The target is a DUF4304 domain-containing protein from Actinomycetes. Its site comprises a loop bearing W44 and D45, a strand surface including Y49, R73 and F141, and an acidic flank near D88 and E93, all numbered sequentially along the chain, as is the nanobody that engages it. Every statement about binding here is a prediction drawn from a modelled interface, with neither structures nor outcomes measured.

The target sequence is MVKTILVEALNEVFKPLGFRKKSTNWYRVSGDLYCVVSVQDSSWDESCYVNIGFAPAAKVKASWLPESKCLVRFRADTITSISREGLDLLSGEVAEAGGEGGLRVALVEKVASPVARAVNSIDNIQGLTSLLRTSISDQVFIHREIRDELLAEG

The starting nanobody is EVQLVESGGGLVQPGGSLRLSCAASGFTISNDPLGWFRQAPGQEREFVALIRRTGSRTDYSDSAKGRFTISRDNAKNTVYLQMNSLKPEDTGVYFCAAENPFIYSDDRAESAYWGQGTQVTVSS

The first round makes R57E in CDR2, where the arginine forms a salt bridge with target E93. Predicted affinity is essentially unchanged, and the parent sequence stays. The glutamate still lies against E93 despite their like charges, suggesting that the bridge contributes little.

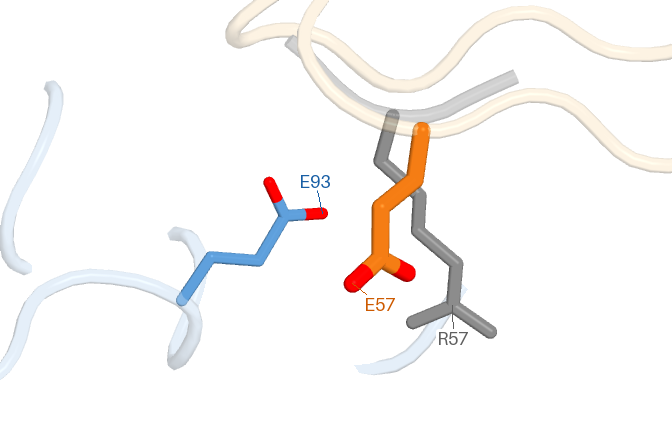
R57E is shown beside target E93, with the old side chain gray, the new one orange and target residues blue. Here and below, any dashes link polar atoms that lie close in one sampled model; the description keeps to bonds found in a majority of the models.

The second round introduces D32L+L34V in CDR1. D32 pairs with target R75, while L34 only grazes target W44. Predicted affinity increases, and this becomes the parent sequence. L32 rests on target Y49 and V34 remains marginal. Hydrophobic packing may serve better here than a charge pair, although neither substitution is tested alone.

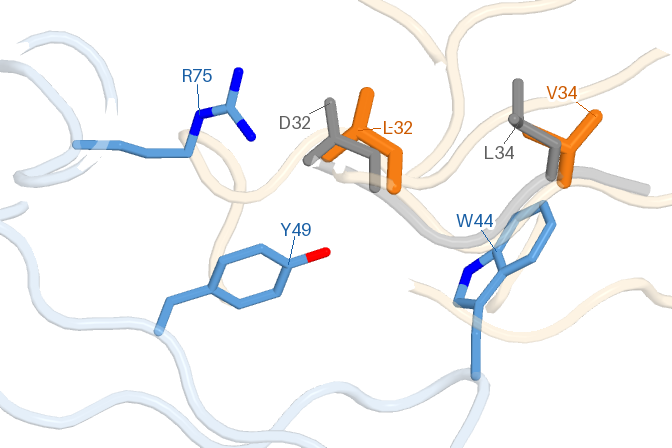
D32L+L34V is shown with target W44, Y49 and R75.

Next, R53S shortens a CDR2 arginine that lies against target S47 and Y49 and hydrogen bonds to D45 and the C48 backbone. The substitution is expected to reduce affinity and is dropped. Serine scarcely reaches the target, and binder L32 and P33 lose packing contacts, so the long side chain probably supports its neighbours too.

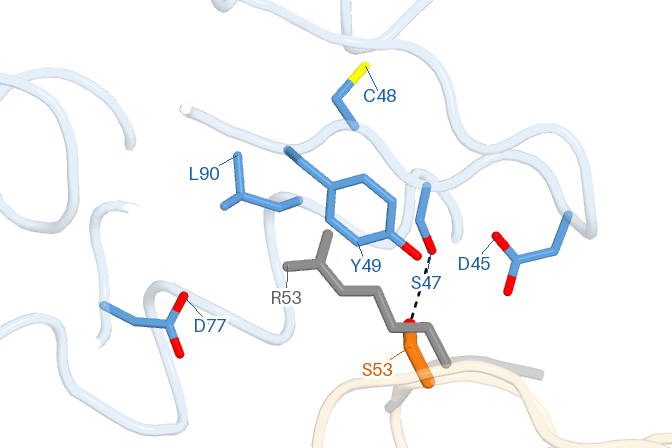
R53S is shown with target residues including D45, S47, C48 and Y49.

In CDR3, A98Y+Y104A alters an alanine at the fringe of target W44 and a tyrosine that contacts target Q40 and S68 and hydrogen bonds to N51 and E67. The pair is predicted to be damaging and is not kept. Y98 gains no real contact and A104 holds none. Loss of the tyrosine's network is a plausible cause, but added bulk at position 98 could also matter.

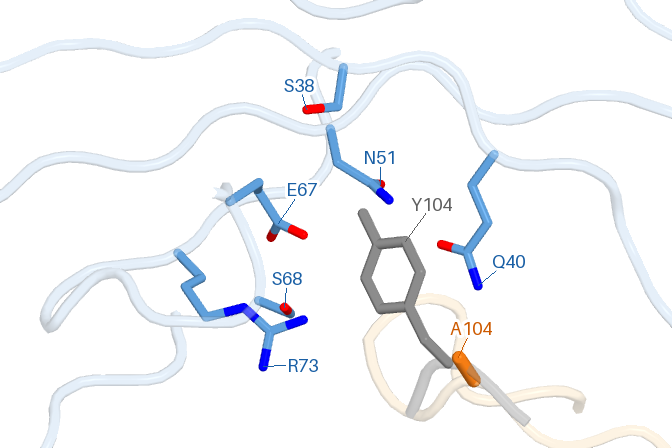
Y104A is shown with target residues including Q40, N51, E67 and S68.

The following round combines T54V+F102S. T54 sits loosely near target L87, D88 and S91, whereas the F102 ring lies against target R73, F74 and F141. Predicted affinity decreases, leaving the parent sequence in place. V54 gains packing with D88 and S91, but S102 keeps only the backbone hydrogen bond to R73. The missing ring likely outweighs any gain.

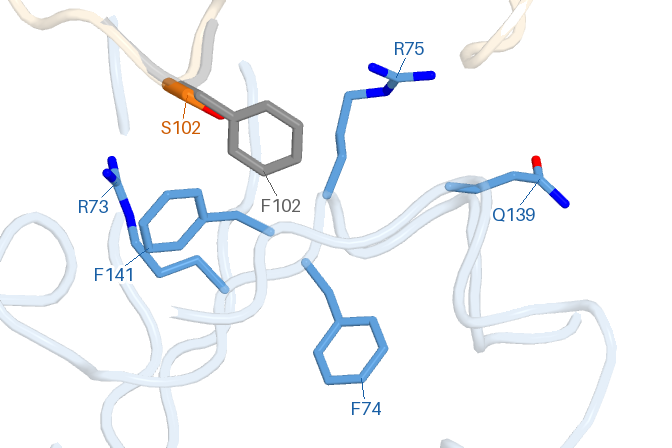
F102S is shown with target R73, F74, R75, Q139 and F141.

P101A replaces a CDR3 proline that sits on target Y49 and R75 and makes a backbone hydrogen bond to Q40. Predicted affinity decreases sharply, and proline is retained. Alanine keeps only the Y49 contact. The proline ring may both fit this surface and hold the loop in a suitable shape.

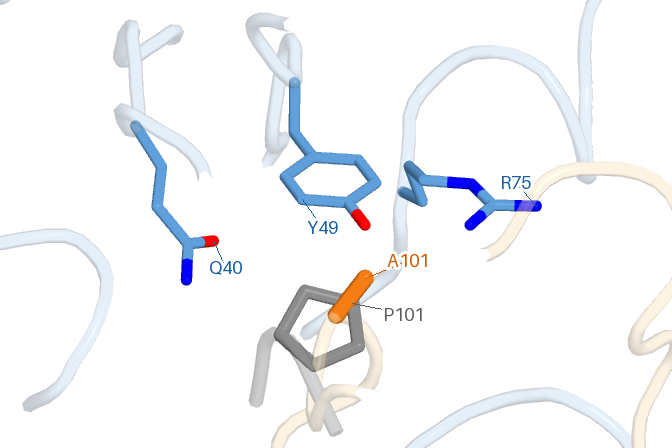
P101A is shown with target Q40, Y49 and R75.

R53Y+P101W places aromatic rings at two of these positions, where arginine meets target D45 and S47 through Y49 and proline meets Q40, Y49 and R75. The combination is expected to reduce affinity and is set aside. W101 touches more of the strand surface, including N51, R73 and F74, but Y53 merely brushes L87, and binder L32 and P33 again lose packing. Either substitution could be responsible.

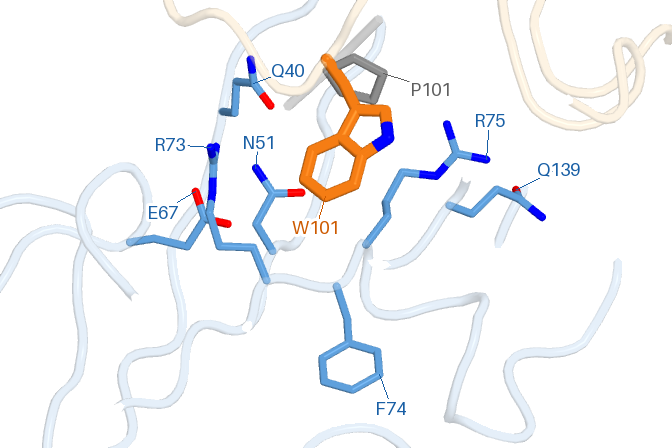
P101W is shown with target residues including Q40, N51, R73, F74 and R75.

S105Y enlarges a CDR3 serine in light contact with target S43. It is predicted to be severely damaging and is discarded. Y105 makes a backbone hydrogen bond to S43, while binder P33 loses its contact with target D45. These small changes do not explain so large an effect.

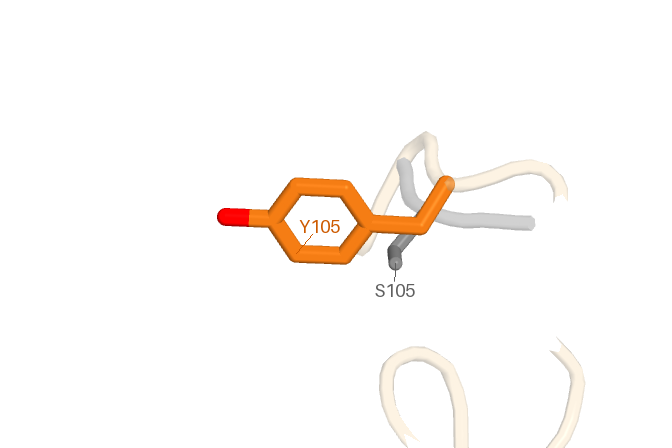
S105Y is shown with no target residue near enough to be drawn.

S111G removes a CDR3 side chain that hydrogen bonds to target W44. The substitution is predicted to be tolerated, though it is not adopted. Glycine hardly contacts W44, which suggests that this bond is dispensable.

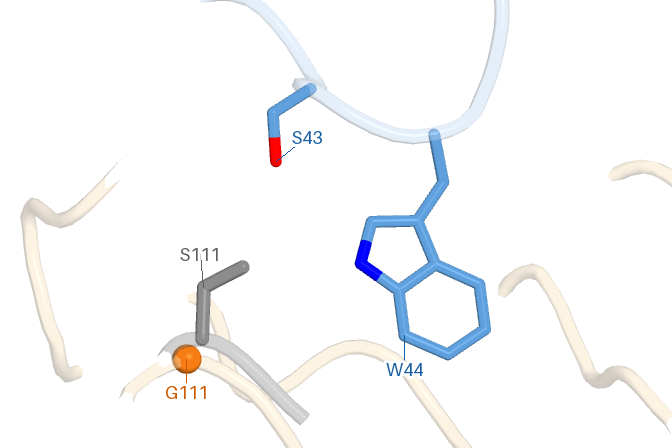
S111G is shown with target S43 and W44.

R57K+Y104E changes the arginine resting on target E93 and the tyrosine engaging target Q40, N51, E67 and S68. Predicted affinity holds about level, and the parent sequence is unchanged. K57 still meets E93, and E104 hydrogen bonds to S68 despite lying near the like-charged E67. A ring at position 104 thus appears unnecessary, at least in this pairing.

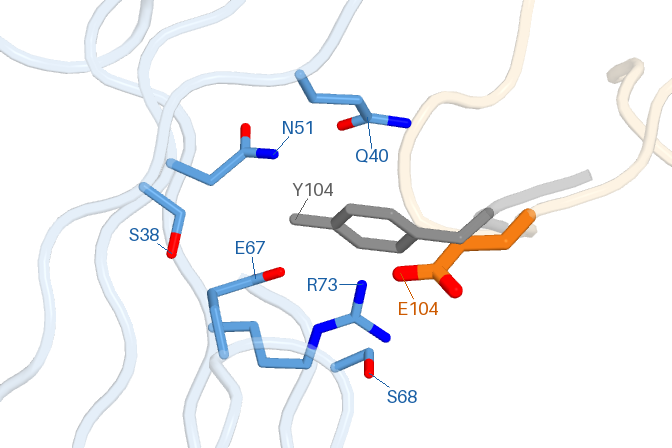
Y104E is shown with target residues including Q40, N51, E67 and S68.

A97V adds bulk to a CDR3 alanine that touches target W44. Little change in affinity is expected, and alanine stays. Valine also packs against W44, while binder framework residue F37 loses its contact there, so one contact may simply replace another.

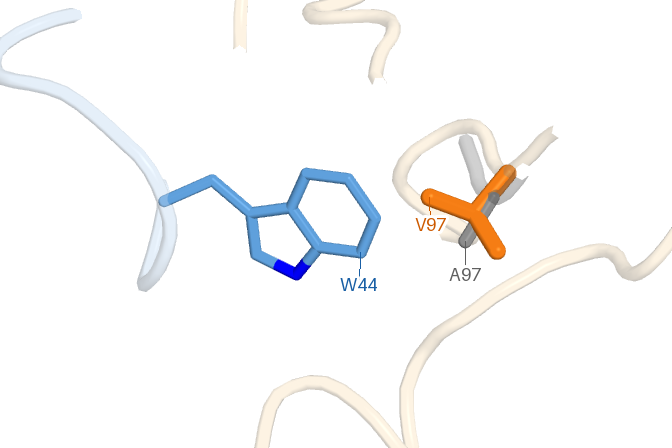
A97V is shown with target W44.

P101Y returns to the proline lying over target Y49 and R75 and bonded to Q40. A large decrease in affinity is predicted, and the substitution is rejected. Tyrosine packs only against Q40, and binder F102 loses target F141. Since alanine and the tryptophan-containing pair also fare poorly, proline's shape and backbone constraint probably matter more than size.

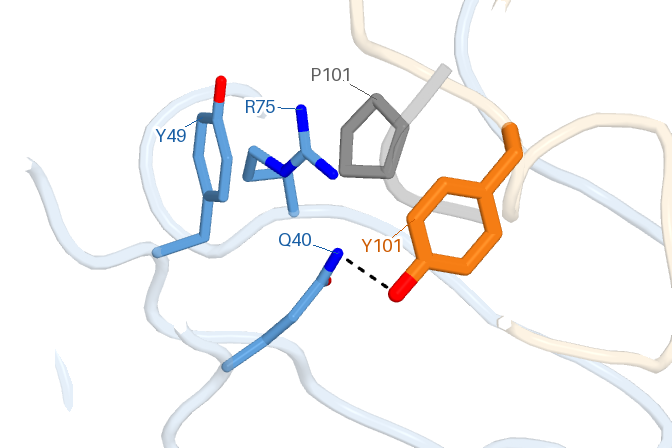
P101Y is shown with target Q40, Y49 and R75.

R52S trims a CDR2 arginine that lies on target D45 and forms a salt bridge with E93. It is predicted to be advantageous and joins the parent sequence. Binder S52 and S56 now hydrogen bond to E93, and binder R57 pairs with target E46. The smaller residue may let E93 settle closer to the loop.

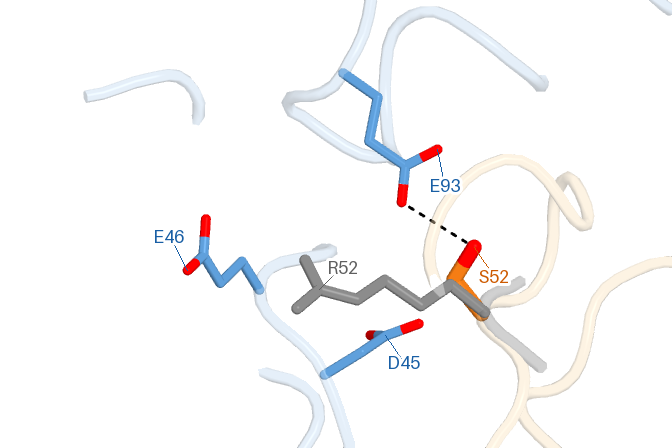
R52S is shown with target D45, E46 and E93.

T54L then replaces a threonine that, in this new parent sequence, hydrogen bonds to target E93. The substitution is expected to enhance affinity and is carried forward. Leucine packs against target D88, S91 and E93, and the backbones of binder residues 53 to 55 all bond to E93. The larger nonpolar side chain seems to seat CDR2 against the helix.

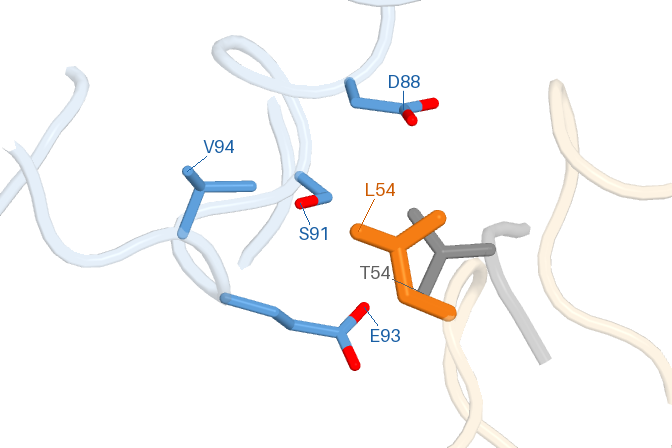
T54L is shown with target D88, S91, E93 and V94.

G55Y+F102L alters a glycine whose backbone bonds to target E93 and the phenylalanine now contacting target R73, F74 and Q139 through F141. Predicted affinity decreases steeply, and neither substitution is kept. Y55 has no stable contact, binder S52 loses its bond to E93, and L102 retains only R73 and F74. Disruption of either patch, or both, could account for the loss.

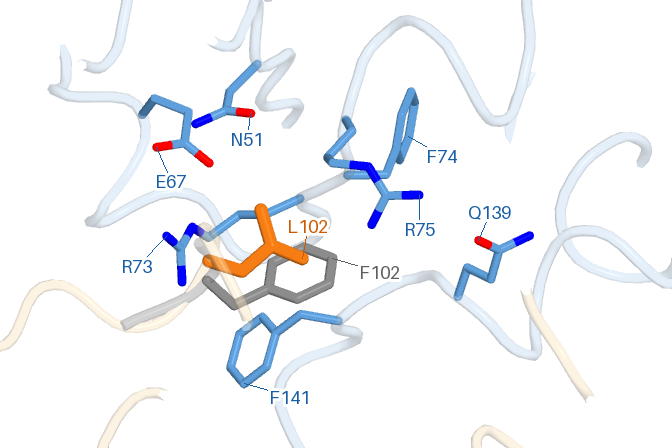
F102L is shown with target residues including R73, F74, Q139 and F141.

The best design overall carries D32L+L34V+R52S+T54L. Its predicted affinity is far greater than that of the starting nanobody, and its interface is modelled with confidence.

Its sequence is EVQLVESGGGLVQPGGSLRLSCAASGFTISNLPVGWFRQAPGQEREFVALISRLGSRTDYSDSAKGRFTISRDNAKNTVYLQMNSLKPEDTGVYFCAAENPFIYSDDRAESAYWGQGTQVTVSS

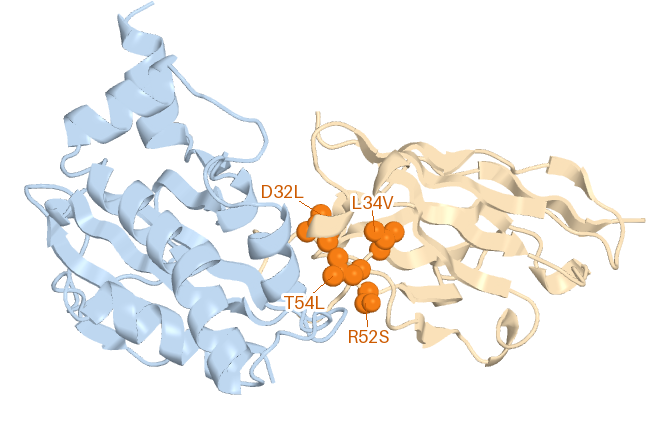
The final complex is shown with the target pale blue, the binder pale orange and the substituted side chains as orange spheres.

The predictions favor a binder that surrounds target W44, covers the strand surface and offers hydrogen bonds to E93. In the model, binder P33, L50 and several CDR3 residues enclose W44, while E99 bonds to target S42, S43 and Y49. On the strands, the preferred binder residues are proline at 101 and, on the evidence of paired substitutions, phenylalanine at 102 and leucine at 32. In CDR2 they are a small polar residue at 52, arginine at 53, leucine at 54 and probably glycine at 55. Binder positions 57, 97 and 111 tolerate the changes tried, and 104 may need only a side chain that can hydrogen bond. The predictions argue against replacing P101, shortening R53, removing the F102 ring or putting a bulky tyrosine at 105, and against keeping a salt bridge merely because it is there.